# Exploring a minibinder against bacterial ATP synthase subunit F

The target is bacterial ATP synthase subunit F: MKFFLISDNVDTKMGMRFAGIDGVVVHTEEEVTRELTKAMEREDVAVILMTETLVSLCPDLIYDLKLNRKKPLIVEIPDRHGNGRTKDSITKYVQDAIGVKL

The starting binder is: DHYTARLIALAIREVMAAKRELEIQYASNIIKLKKVIAAERRGDGPEQELKEAKKRHRMQIKIIAAAIEWLKNAEKRLRGLQ

Co-folded model of the target and the binder:
Amino acid sequence: MKFFLISDNVDTKMGMRFAGIDGVVVHTEEEVTRELTKAMEREDVAVILMTETLVSLCPDLIYDLKLNRKKPLIVEIPDRHGNGRTKDSITKYVQDAIGVKL
Amino acid sequence: DHYTARLIALAIREVMAAKRELEIQYASNIIKLKKVIAAERRGDGPEQELKEAKKRHRMQIKIIAAAIEWLKNAEKRLRGLQ
């Protein structure tokens, strides 16, 4: 069984690599699609971890893969490198602008 | 490394959440397939789909269980716990 990380930041990649989980850092929808497709073709990968920022770049693809594939599992992780308040602040700003809570 | 152990703990919670989502989707799919079968469709298609959906779910649950076990062992090593 093997994990593979697709991350939007180096800190998550380096942290996961310390635990024995290899990964890549990507930033654009094209890069995410490419790396995700490559990881889906690997028979040794049972779980793909993705930071939630990257999932938001290609939500239809992720939804389809989760529904239609028995493996690998795609698991979204929040960015938690010691300060999640930056994401909370941005989320709160968007919620205030469009009137949505949580 | 405390930061890495925290990342692994977050991953465990997200795998548990994915398990719950998978079980909800599985229950819904099984209900739909049983309704198709009960509507007097006698072809092999819906019954074969039901068998394959059950097989897929069993494999997915095994992967989840192994992933959680692996992650918990990794967290234990990183925190220096027994």
């Amino acid at each position: 069984m093997k994990f593979f990380l697709i991350s939007d930041n180096v800190d998550t990649k380096m942290g996961m690599r310390f635990a024995g989980i290899d990964g890549v850092v990507v930033h654009t929808e094209e890069e995410v699609t490419r790396e995700l497709t490559k990881a889906m073709e690997r028979e040794d990968v049972a779980v793909i971890l993705m930071t939630e920022t990257l999932v938001s770049l290609c939500p239809d693809l992720i939804y389809d893969l989760k529904l239609n594939r028995k493996k690998p599992l795609i698991v979204e992780i929040p960015d938690r490198h010691g300060n999640g308040r930056t994401k909370d602040s941005i989320t709160k700003y968007v919620q205030d602008a469009i009137g949505v809570k949580l | 490394d405390h930061y890495t152990a925290r990342l692994i703990a977050l991953a465990i919670r997200e795998v548990m959440a994915a398990k719950r989502e998978l079980e909800i989707q599985y229950a819904s799919n099984i209900i739909k397939l049983k309704k198709v079968i009960a509507a007097e469709r006698r072809g092999d298609g819906p019954e074969q789909e039901l068998k394959e959906a059950k097989k897929r779910h069993r494999m997915q649950i095994k992967i989840i269980a192994a992933a959680i076990e692996w992650l918990k062992n990794a967290e234990k090593r990183l925190r220096g716990l027994q």

All structures and binding effects here are computed predictions, not laboratory measurements.

## 1. Mutant L7R+A18I

The parent sequence, meaning the best design so far, is initially the starting binder. On its first helix, L7 rests against target G15 and A18 grazes target V75. If the binder carried L7R+A18I, would its predicted binding get stronger?

Result: No, it is predicted to weaken greatly. No reliable binding arrangement emerges. Burying arginine's charge may be costly, but the edits are not tested separately.

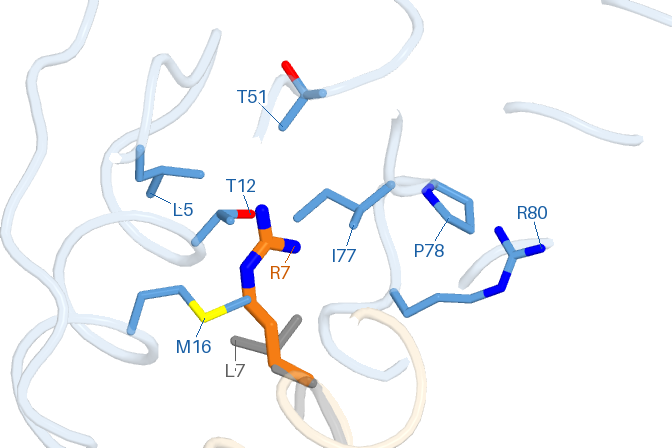
L7R overlaid on the parent pose near target T12, M16 and I77, with the old side chain gray, the new one orange and target residues blue. Here and below, any dashes link polar atoms that lie close in one sampled model; some don't hold up in repeat predictions, and the text doesn't count them.

## 2. Mutant Y3L+V15I

First-helix Y3 touches target D11 and H81, while binder V15 meets target V75. Is Y3L+V15I worth pursuing for predicted binding?

Result: No, it is expected to bind far worse. Its placement is uncertain, so contacts cannot explain the loss.

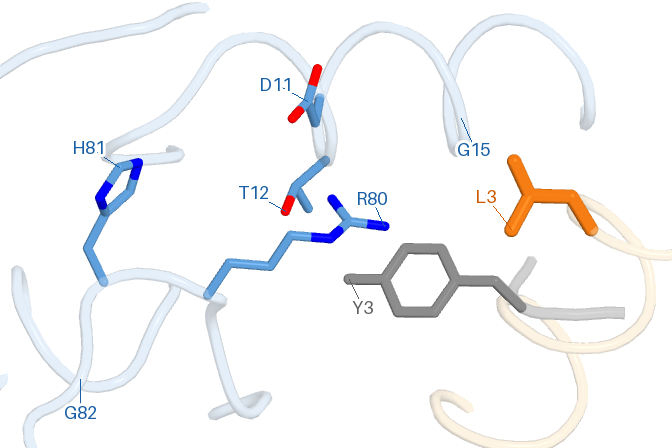
Y3L near target D11, R80 and H81.

## 3. Mutant Y3L+E14R

Binder Y3 lies against target D11 and H81, and first-helix E14 against target E76, I77 and P78. Does modelled binding survive Y3L+E14R intact?

Result: No, it weakens in the model. L3 touches target R80, while R14 forms a salt bridge with target E52 and a hydrogen bond to the target's E76 backbone. Losses elsewhere, including binder T4's hydrogen bond to target G15, may outweigh these gains.

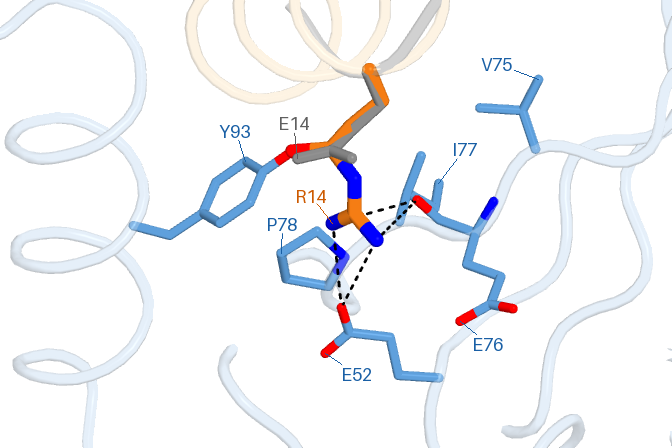
E14R near target E52 and E76, with the parent overlaid on the new pose.

## 4. Mutant I64A

On the binder's second helix, I64 presses against target L73. Does I64A gain or lose predicted affinity?

Result: It gains predicted affinity and becomes the parent sequence. A64 only brushes target L73, suggesting that the branched isoleucine crowds this spot.

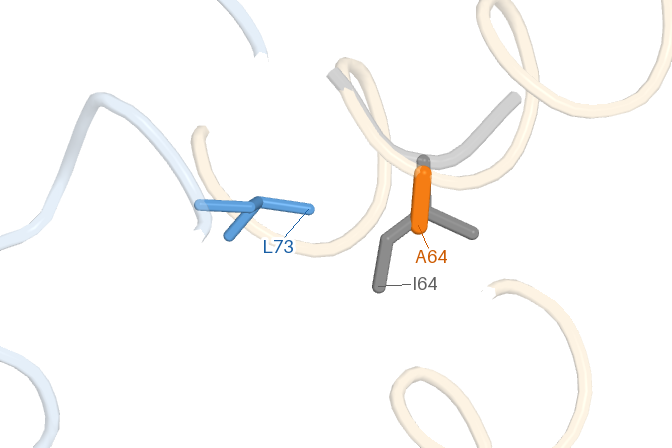
I64A beside target L73, with the parent overlaid on the new pose.

## 5. Mutant R13Y+Q60F

First-helix R13 has no lasting target contact. Second-helix Q60 touches target K70 and L73 and hydrogen-bonds to the target's R69 backbone. How does R13Y+Q60F change predicted binding?

Result: It greatly boosts predicted binding, and both edits carry forward. Y13 nestles against target P78, I90 and Y93, and F60 against target L73. The binder shifts, its Y3 gaining a hydrogen bond to target D11 as its T4 leaves target G15. Covering more nonpolar surface may help, as may the shift, but neither edit can be credited alone.

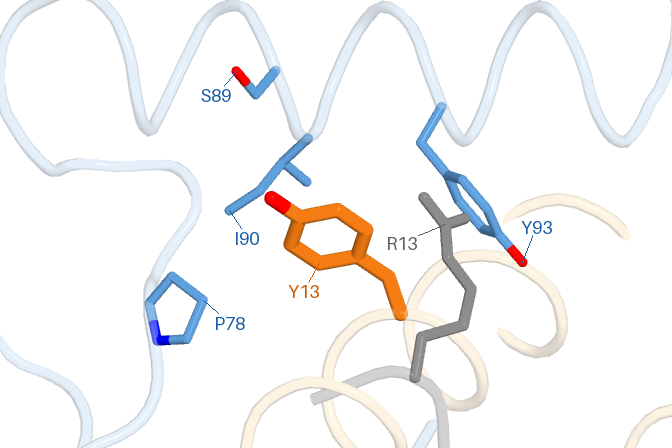
R13Y near target P78, I90 and Y93.

## 6. Mutant L10R

First-helix L10 contacts target D11 and R80. Does L10R reduce predicted binding?

Result: No, predicted binding holds, and the parent sequence stays. R10 keeps both contacts and reaches target I90. Its long carbon stem probably stands in for leucine.

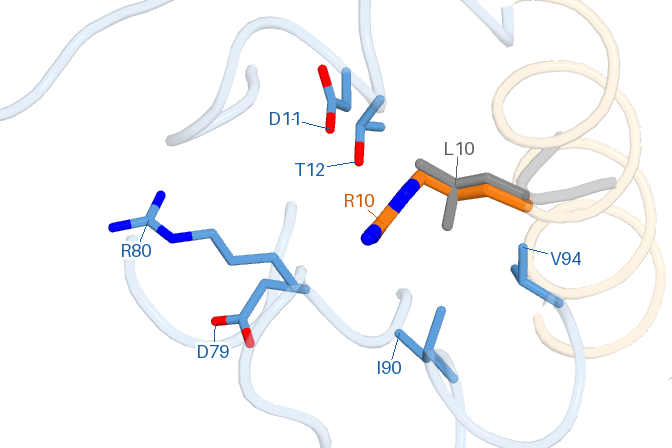
L10R near target D11, R80 and I90.

## 7. Mutant A11F+E14L

On the first helix, A11 sits against target G15 and E14 against target I77. With A11F+E14L, would predicted binding get stronger?

Result: No, it is predicted to weaken sharply. F11 contacts target G15 and F18, L14 contacts target T12, G15 and M16, and binder Y3 loses its hydrogen bond to target D11. A bulky ring so near the target helix may disturb the fit, though this pair cannot isolate the cause.

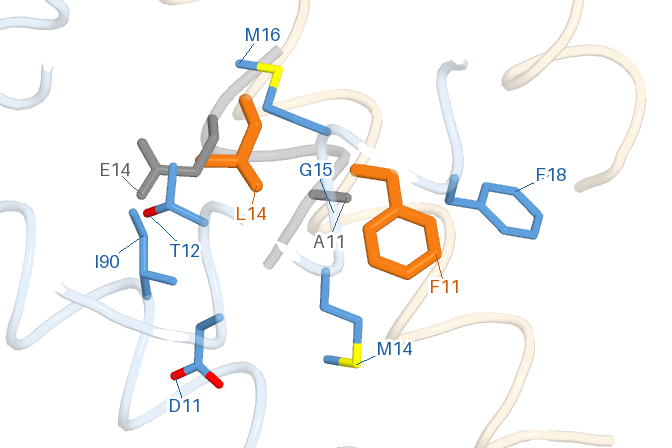
A11F+E14L near target T12, G15, M16 and F18.

## 8. Mutant E52V+F60S

On the binder's second helix, E52 forms a salt bridge with target K70, and F60 leans on target L73. Is E52V+F60S worth pursuing for predicted binding?

Result: No, it is expected to bind much worse. No dependable pose emerges, plausibly because a charge pair and a large side chain disappear together.

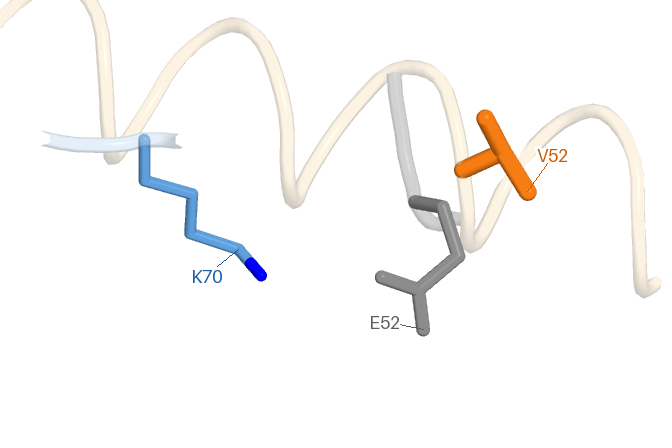
E52V beside target K70, overlaid on the parent pose.

## 9. Mutant R77M

Second-helix R77 hydrogen-bonds to the backbone of target A19. Does modelled binding survive R77M intact?

Result: Yes, it is essentially intact in the model, and the parent sequence stays. M77 rests against target A19, so nonpolar contact may offset the lost bond.

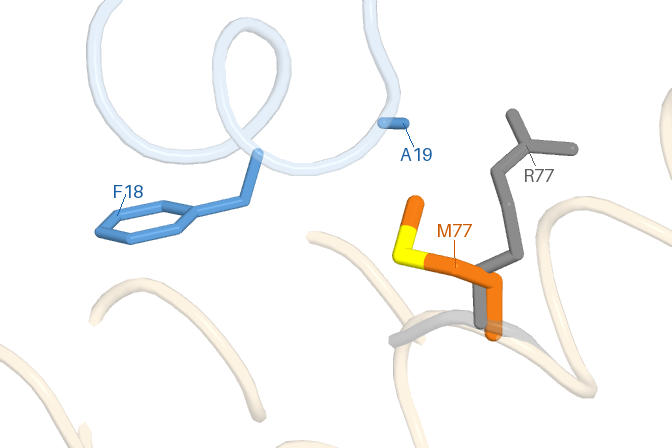
R77M near target F18 and A19.

## 10. Mutant R6K

First-helix R6 touches target V94 and I98 and lies near the like charge of target R80. Does R6K gain or lose predicted affinity?

Result: Neither; predicted affinity is about the same, and the edit is dropped. K6 keeps those neighbours and adds a salt bridge to target D11. Lingering repulsion from target R80 may limit any benefit.

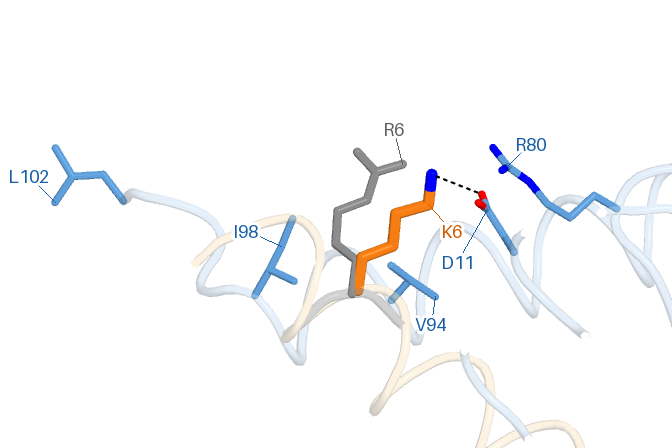
R6K near target D11, R80, V94 and I98.

## 11. Mutant Y13F

Binder Y13 meets target P78, I90 and Y93. How does Y13F change predicted binding?

Result: It leaves predicted binding much as it is, and Y13 stays. F13 touches the same residues, suggesting that tyrosine's hydroxyl adds little.

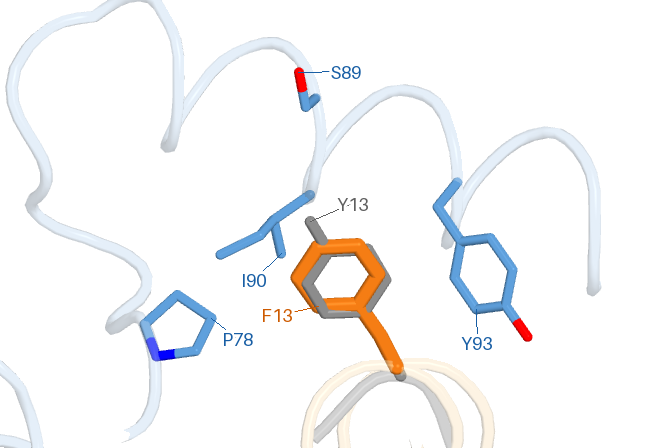
Y13F near target P78, I90 and Y93.

## 12. Mutant E14L+K55E

Binder E14 touches target I77, and second-helix K55 lies against target K70. Does E14L+K55E reduce predicted binding?

Result: No, it increases predicted binding, and both edits join the parent sequence. L14 fits among target T12, M16, I77 and P78, a largely nonpolar patch that should suit leucine. E55 takes over the salt bridge to target K70 from binder E52, probably relieving repulsion between lysines. Either edit may drive the gain, but it makes A11F the likelier culprit in mutant 7.

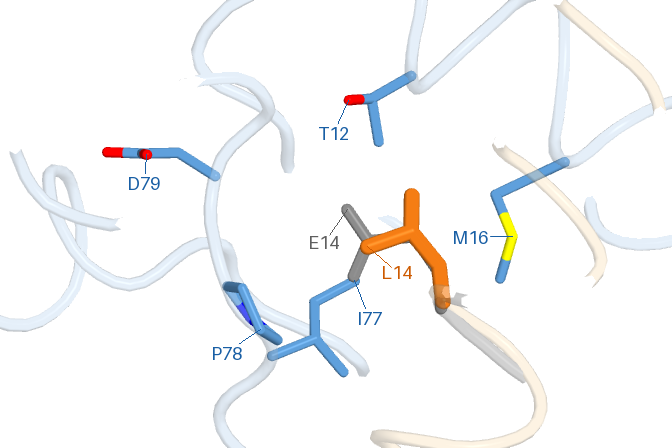
E14L near target T12, M16, I77 and P78.

## 13. Mutant L81M

At the end of the second helix, L81 contacts target F18. If the binder carried L81M, would predicted binding get stronger?

Result: No, it is predicted to stay about the same, so L81 remains. Methionine meets the same ring, apparently supplying similar nonpolar contact.

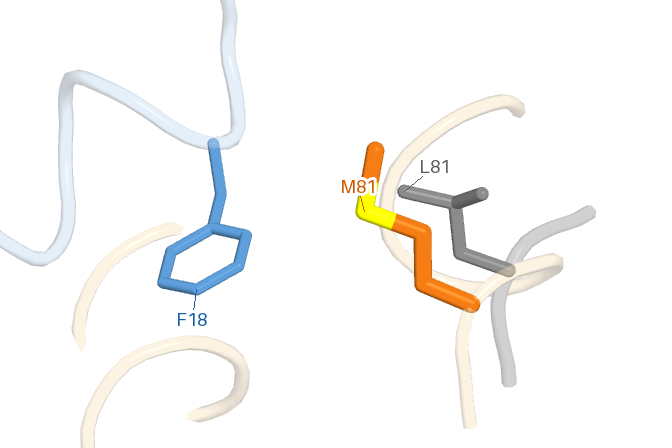
L81M beside target F18.

## 14. Mutant R6A+F60K

Binder R6 sits near target R80, and binder F60 against target L73. Is R6A+F60K worth pursuing for predicted binding?

Result: Not for binding; the prediction hardly changes, and neither edit is kept. A6 makes no stable contact. K60 touches target K70 and L73 and hydrogen-bonds to the target backbone at K66 and R69, while binder E55 loses its salt bridge. Gains and losses may cancel.

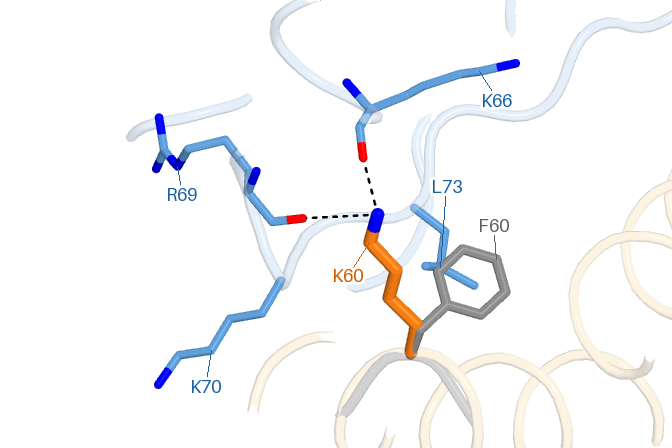
F60K near target K66, R69, K70 and L73, with the parent overlaid on the new pose.

## 15. Mutant M16K

The binder's M16, on its first helix, only skims target Y93. Does modelled binding survive M16K intact?

Result: Yes, modelled binding holds, and the parent sequence stays. K16 finds no steady partner, suggesting a peripheral position.

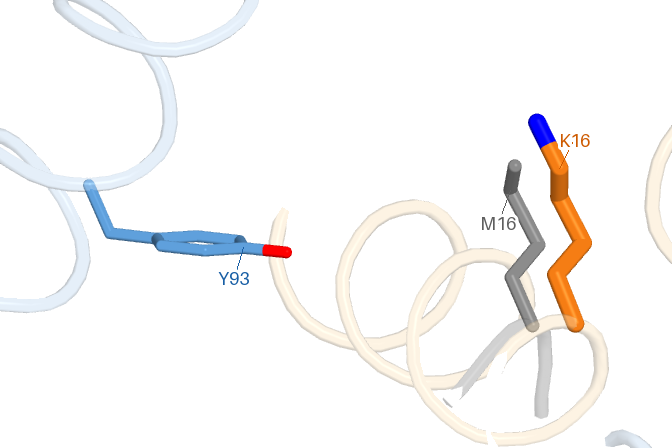
M16K near target Y93.

## 16. Mutant Y13R

Binder Y13 now rests on target P78 and Y93. Does Y13R reduce predicted binding?

Result: No, predicted binding holds, and Y13 is retained. R13 hydrogen-bonds to the target backbone at R80 and G82, while binder E21 and I24 engage target Y93. These contacts may compensate for the ring, which is dispensable in this background.

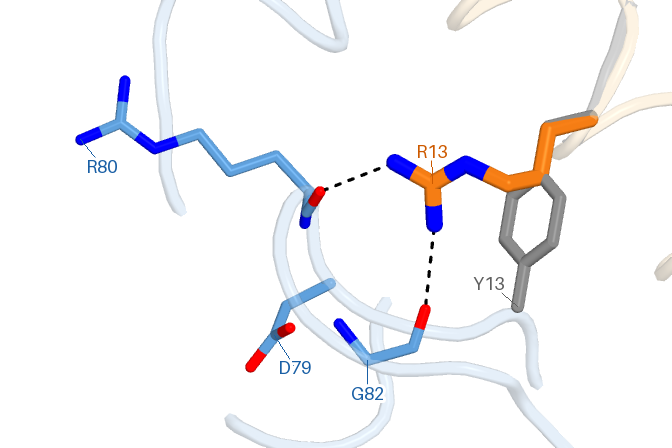
Y13R near target D79, R80 and G82, with the parent overlaid on the new pose.

## What the predictions favor

The best design is mutant 12, which carries R13Y+E14L+K55E+Q60F+I64A and is predicted to bind far better than the start.

Its sequence is: DHYTARLIALAIYLVMAAKRELEIQYASNIIKLKKVIAAERRGDGPEQELKEAKERHRMFIKIAAAAIEWLKNAEKRLRGLQ

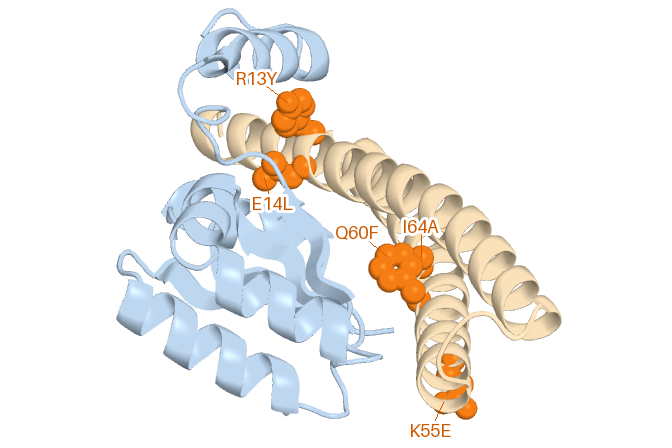
The final complex, with the target pale blue, the binder pale orange and side chains that differ from the start as orange spheres.

The predictions favor a largely nonpolar face spanning both binder helices. On the first, L7 lies along the target helix from D11 to F18, small A11 sits against target G15, and L14 fills the patch around target M16 and I77. Binder Y3 adds a hydrogen bond to target D11. Position 13 accepts either an aromatic ring or an arginine that reaches the target backbone.

On the second helix, they favor alanine over isoleucine at 64, a long or aromatic side chain at 60 against target L73, and probably an acidic residue near target K70. Binder I63, A67, W70, L71 and L78 extend the nonpolar face, though no mutant tests them. Positions 6, 10, 16, 77 and 81 tolerate the replacements tried.

The predictions caution against charge at 7, bulk at 11, losing tyrosine at 3, and removing the acid at 52 while shrinking 60. Each warning comes from paired edits, so the blame remains an inference.